# Mutations in a minibinder against a SufE family protein

The target is a SufE family protein from Chlamydiia.

Target sequence: MDNSSCLAKQDQLKKLFEGLPSQEERYQKIIAMGRAAKPLDACKRTEDRLVPGCQSLLYLDVSLIDGRLFLQAYSDALISSGLAELLIQVYQGEPPQSVIHCPPLFLKELGILSSLSPSRANGLKSLYEKLQKESLKFIASPL

Starting binder sequence: SVDEQIKILDKKIDENEEKYEKKKRKLEKTIKSEKKARKAILKAQFKMAKKFKKLDDQIELAIFENN

Co-folded model of the target and the binder:
Amino acid sequence: MDNSSCLAKQDQLKKLFEGLPSQEERYQKIIAMGRAAKPLDACKRTEDRLVPGCQSLLYLDVSLIDGRLFLQAYSDALISSGLAELLIQVYQGEPPQSVIHCPPLFLKELGILSSLSPSRANGLKSLYEKLQKESLKFIASPL
Amino acid sequence: SVDEQIKILDKKIDENEEKYEKKKRKLEKTIKSEKKARKAILKAQFKMAKKFKKLDDQIELAIFENN
Repeated sequence: MDNSSCLAKQDQLKKLFEGLPSQEERYQKIIAMGRAAKPLDACKRTEDRLVPGCQSLLYLDVSLIDGRLFLQAYSDALISSGLAELLIQVYQGEPPQSVIHCPPLFLKELGILSSLSPSRANGLKSLYEKLQKESLKFIASPL
Repeated sequence: SVDEQIKILDKKIDENEEKYEKKKRKLEKTIKSEKKARKAILKAQFKMAKKFKKLDDQIELAIFENN
């Protein structure tokens, strides 16, 4: 299993947050990332896509195109959308096995998890857990 | 300062989640039907999410209204 693409994406995201000492600056960057992403279509914002245990209304769609993940999310909370985009950028276009074998350690290394309130960190963990569960369904049904 | 406002609002967001977690645990213990429990928990989650959005909007305003 070659995880070099996933690891390179994590390194790039770490660099975007280096040298941002204030929570205001970090949140500005996170919000900008969410705004740059194409949101999940309203017709796909269904109960089965809702991230359980996340304080915001956050929807995640996980699909597979040519053996690679295609991920879209939506939240009406801008910071939640940005946090979701951090995770999405690591795994977008990666095989579903990458979610299992290339955990998002950059979140700890950035100090993002330590700088986030417990509720926001828990929401991000819940999002990753949903991505894992959906990715495992693709792995469990090999063709 | 904006960082102080963010800290205060994020603390309120933590309190909102704590209230939800207490309510979820109570619903899981008191409602026997799995289907009815899931529906009640989803309703409580939507209530928590409404309060969260109000608090998160205040953070956004604090960040961007002074820029």

All structures and binding outcomes here are computed predictions, not laboratory measurements.

## D56G

D56G, in the binder's second helix, is predicted to be very harmful. The original aspartate rests against target I79 and forms a salt bridge with target R120. Glycine can do neither and tends to destabilize helices, which may explain why the variant cannot be placed reliably on the target.

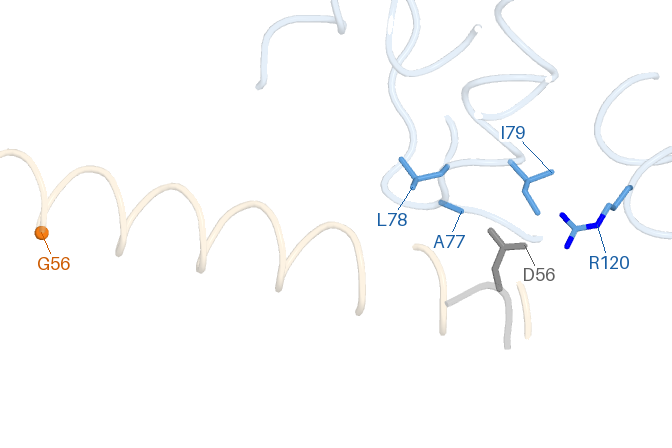
D56G overlaid on the earlier design's pose, with the old side chain gray, the new residue orange, and target A77, L78, I79 and R120 blue. These views use one predicted model apiece and draw its polar contacts as dashes; only those that persist from model to model count as bonds in the text.

## Q45H

Q45H, also in helix 2, outperforms the starting design in silico. Glutamine only grazes the target loop from L50 to C54. Histidine lies against target L50 and P52 and hydrogen-bonds to the C54 backbone, suggesting that its polar ring fits this loop better. The mutation is carried forward.

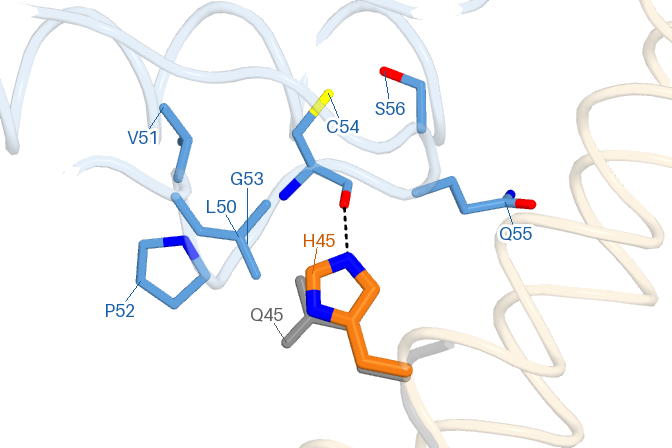
Q45H beside target residues L50 through S56.

## A49L

With A49L, the binder underperforms the best design so far by a wide margin in silico. This helix 2 alanine sits against target S56 and L57, whereas the leucine variant has no dependable binding arrangement. The space is probably too tight for a larger side chain.

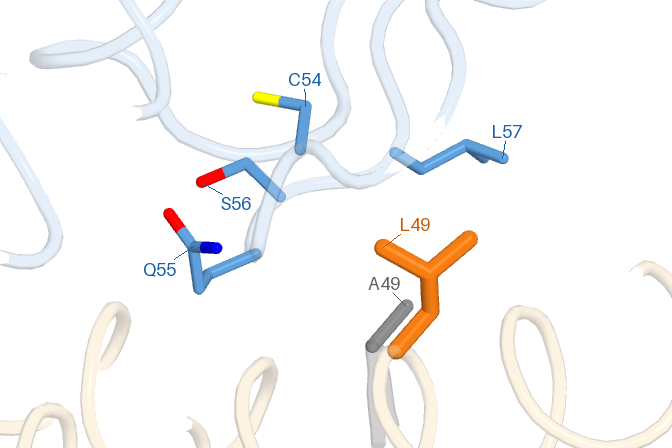
A49L with target C54, Q55, S56 and L57.

## D3M

Near the start of helix 1, D3M is predicted to be severely harmful. The aspartate touches target S22 and Q23 and hydrogen-bonds to the backbone of Q23 and E24. Methionine yields no convincing complex, perhaps because a short carboxylate is needed to cap the backbone where this target helix begins.

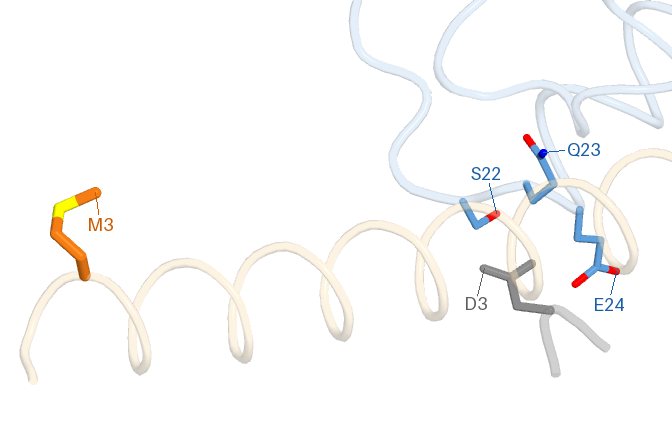
D3M overlaid on the earlier design's pose, near target S22, Q23 and E24.

## D56Q

D56Q greatly underperforms in silico. Binder D56 contacts target A77 and I79 and pairs with R120; with glutamine, the binder's placement becomes uncertain. An amide can form hydrogen bonds but not a salt bridge, so the missing charge is a likely cause.

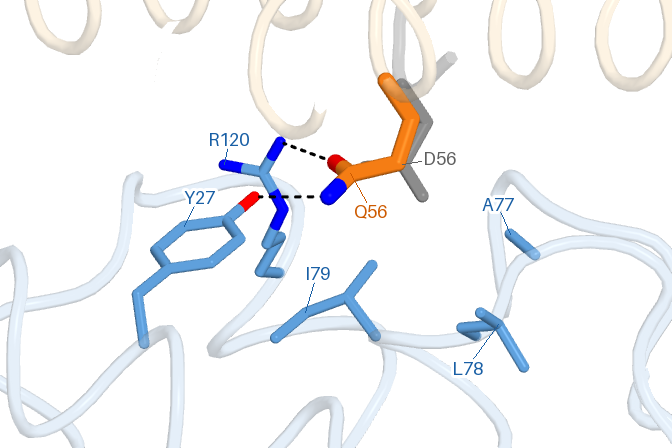
D56Q among target Y27, A77, L78, I79 and R120.

## D3E

D3E is predicted to be very harmful. No reliable pose remains, although the charge is preserved. The extra methylene may misalign the hydrogen bonds to the backbone of target Q23 and E24. Together with D3M, this suggests that length matters at binder position 3.

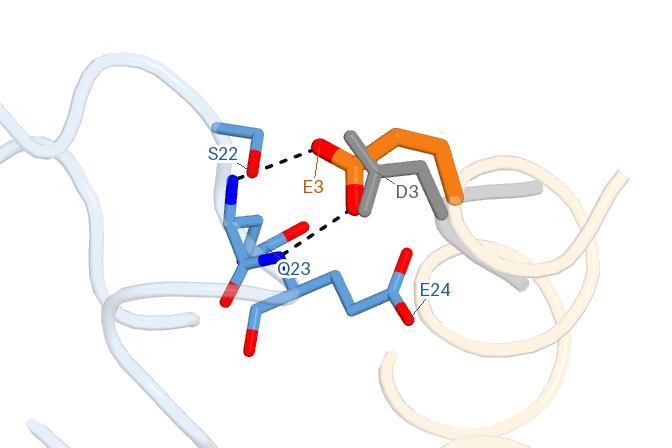
D3E beside target S22, Q23 and E24.

## I6A

In helix 1, I6A underperforms in silico. Isoleucine nestles against target Q23, E24 and Y27, while alanine makes no lasting contact. Binder D3 also loses its hydrogen bonds to the target backbone, and new contacts elsewhere apparently fail to compensate. I6 may hold this end of the helix in place.

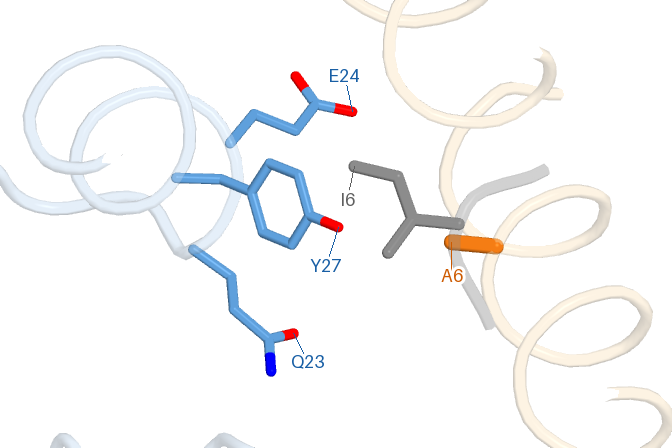
I6A facing target Q23, E24 and Y27.

## E17F

E17F, farther along helix 1, is predicted to be helpful. Both side chains contact target Q55 and S119. Phenylalanine gives up a hydrogen bond to S119 but reaches target N122, and binder D14 gains a hydrogen bond to target S117. The broader coverage may outweigh the packing lost by binder D56. F17 joins H45 in the best design so far.

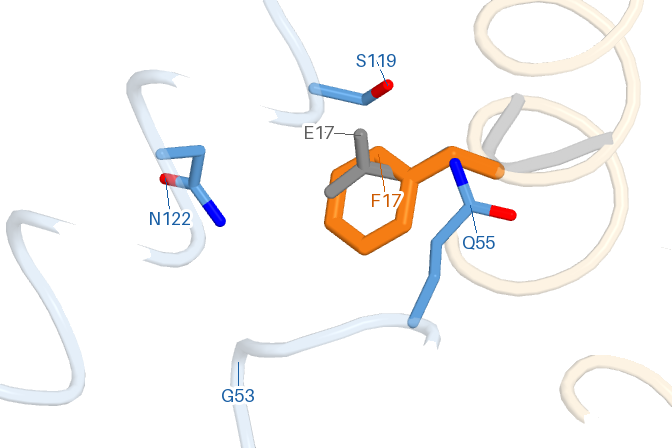
E17F with target G53, Q55, S119 and N122.

## I63T

Near the end of helix 2, I63T is predicted to be harmless but brings no gain. Isoleucine leans on target Y27 and Q28; threonine instead touches E24 and bonds to Q28 through its own backbone. Gains and losses across the interface seem to balance, and I63 stays.

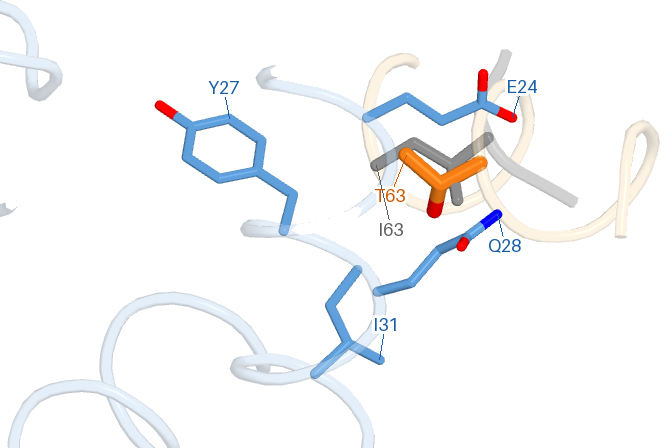
I63T near target E24, Y27, Q28 and I31.

## D14F

The D14F variant underperforms heavily in silico. From helix 1, the aspartate touches target P118 and hydrogen-bonds to S117 and to both the side chain and backbone of S119. Phenylalanine merely brushes S119. Losing this polar network probably accounts for the drop.

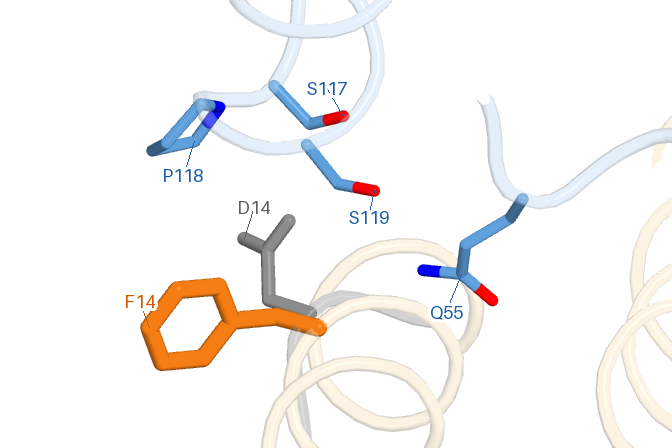
D14F beside target Q55, S117, P118 and S119.

## I63V

I63V performs about as well in silico as the best design so far. Valine trades target Y27 for E24, keeps the contact with Q28 and bonds to it through the binder backbone. A smaller branched residue again appears sufficient, but the mutation is not adopted.

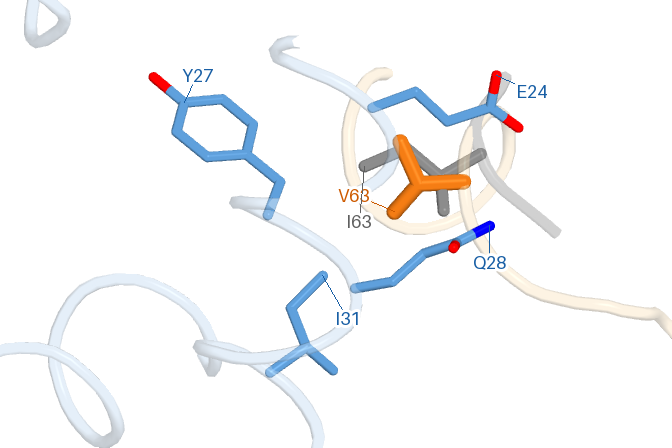
I63V near target E24, Y27, Q28 and I31.

## I6K

I6K is predicted to be harmful. Lysine leaves the target patch of Q23, E24 and Y27 and hydrogen-bonds to the backbone of target S115. Binder V2 and D3 lose contacts too. As with alanine, removing the isoleucine seems to loosen the start of helix 1.

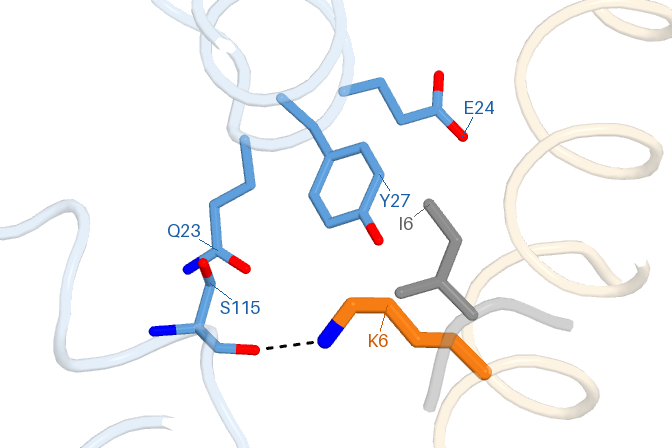
I6K with target Q23, E24, Y27 and S115.

## D56E

The prediction for D56E is that it is harmless, with no clear benefit. Glutamate keeps the salt bridge to target R120, adds contacts with A77 and I79, and bonds to the I79 backbone. Set beside glycine and glutamine, this suggests that negative charge matters more here than extra packing. D56 is retained.

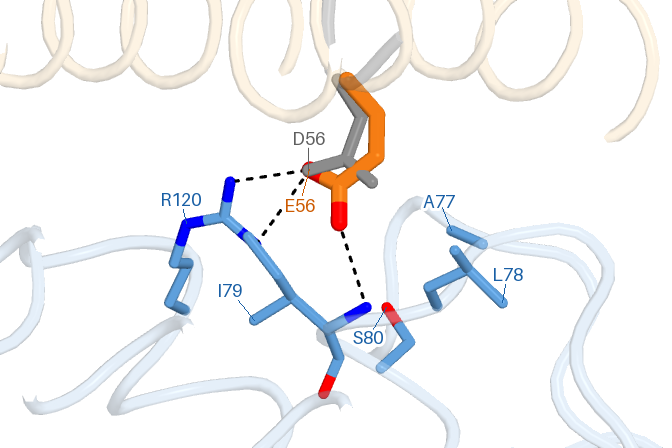
D56E among target A77, L78, I79, S80 and R120.

## M48L

In helix 2, M48L leaves performance essentially unchanged in silico. Both hydrophobic side chains lie against target Q55, and the contacts that shift elsewhere appear to cancel out. The binder keeps M48.

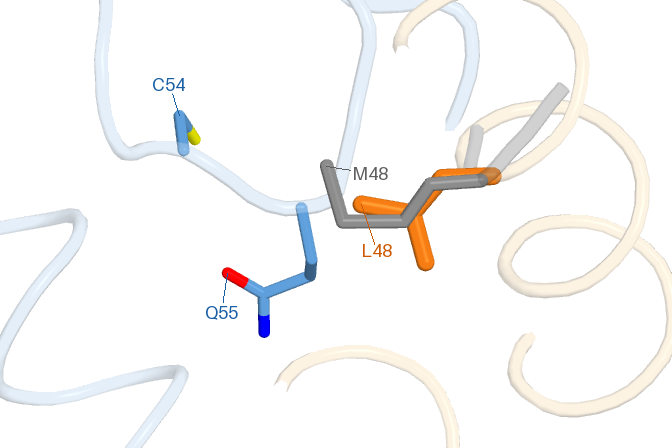
M48L beside target C54 and Q55.

## I63R

I63R underperforms the best design so far in silico. Arginine keeps the contact with target Y27 but loses Q28, which isoleucine, threonine and valine all engage. On the neighboring helix, binder V2 and D3 also lose contacts. A long, charged side chain may unsettle this end of the interface.

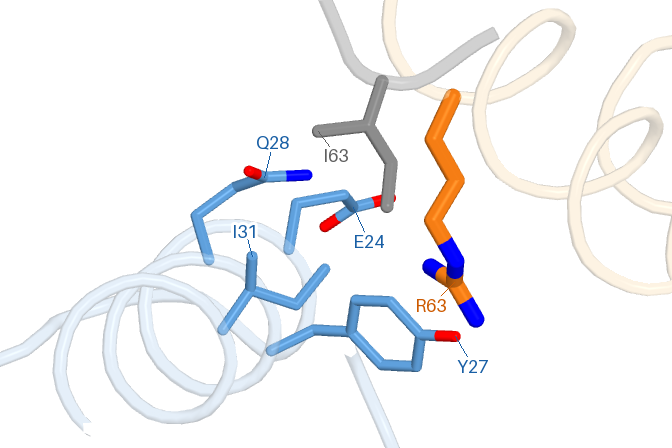
I63R near target E24, Y27, Q28 and I31.

## F52N

F52N, in helix 2, is predicted to be very helpful. Phenylalanine presses against target Q55, S56 and A77, whereas asparagine hydrogen-bonds to the Q55 backbone. Binder I13 and N16 lose their hydrogen bonds to Q55, but binder I13, F17 and D56 gain packing against target Q55, G53 and A77, respectively. A small amide plausibly suits the polar loop and lets its neighbors settle closer. N52 is carried forward with H45 and F17.

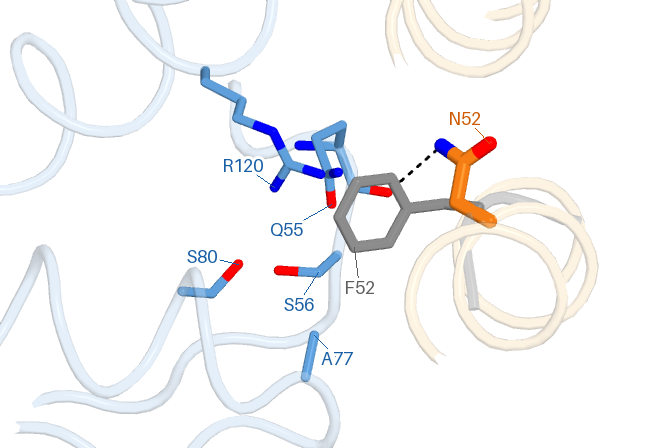
F52N with target Q55, S56, A77, S80 and R120.

## F17L

F17L roughly matches the best design so far in silico. Phenylalanine spans target G53, C54, Q55, S119 and N122, while leucine touches only S119. Binder D14 also loses its bond to target S117. The contacts do not explain why this costs so little. F17 remains.

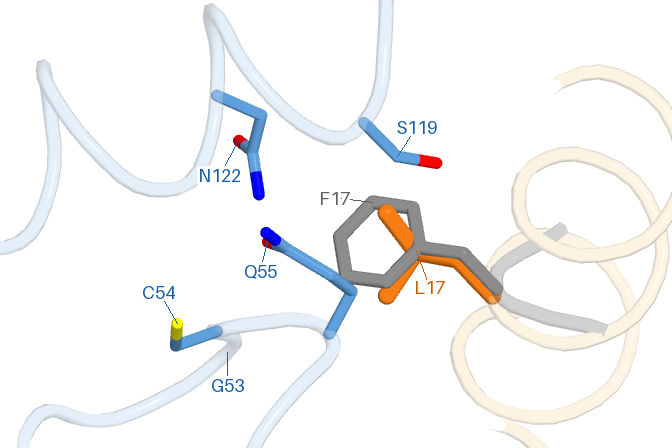
F17L with target G53, C54, Q55, S119 and N122.

## E17F + Q45H + F52N

The best design overall carries E17F + Q45H + F52N. It far outperforms the starting design in silico, and its interface is predicted with confidence.

Final binder sequence: SVDEQIKILDKKIDENFEKYEKKKRKLEKTIKSEKKARKAILKAHFKMAKKNKKLDDQIELAIFENN

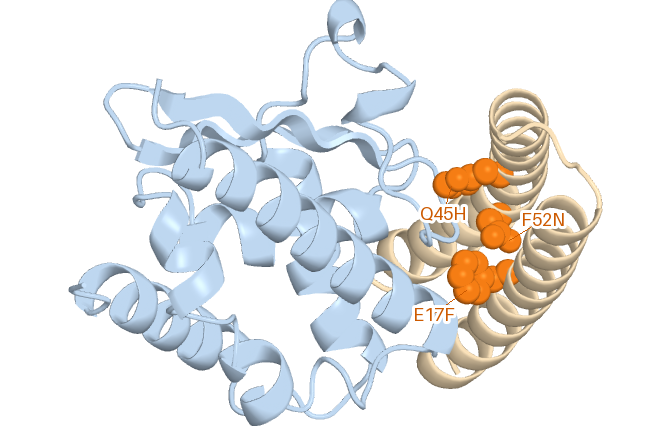
The whole final complex, with the target pale blue, the binder pale orange and the side chains of E17F + Q45H + F52N as orange spheres.

## What this target wants from a binder

The predictions favor well-placed acidic side chains. Binder D3 meets the backbone of target Q23 and E24, binder D14 bonds to target S117 and S119, and either aspartate or glutamate at binder position 56 pairs with target R120. Binder D10 also pairs with R120, though no variant tests it.

Along the target loop from L50 to L57, the predictions favor polar groups that reach the backbone, namely binder H45 and N52, with a small alanine at 49. Hydrophobic side chains suit other binder positions: isoleucine at 6, phenylalanine or leucine at 17, and methionine or leucine at 48. Position 63 accepts the compact, branched isoleucine, valine or threonine.

The binder changes to avoid, by these predictions, are lengthening residue 3, putting alanine or lysine at 6, replacing D14 with an aromatic ring, enlarging residue 49, removing the charge at 56 and placing arginine at 63.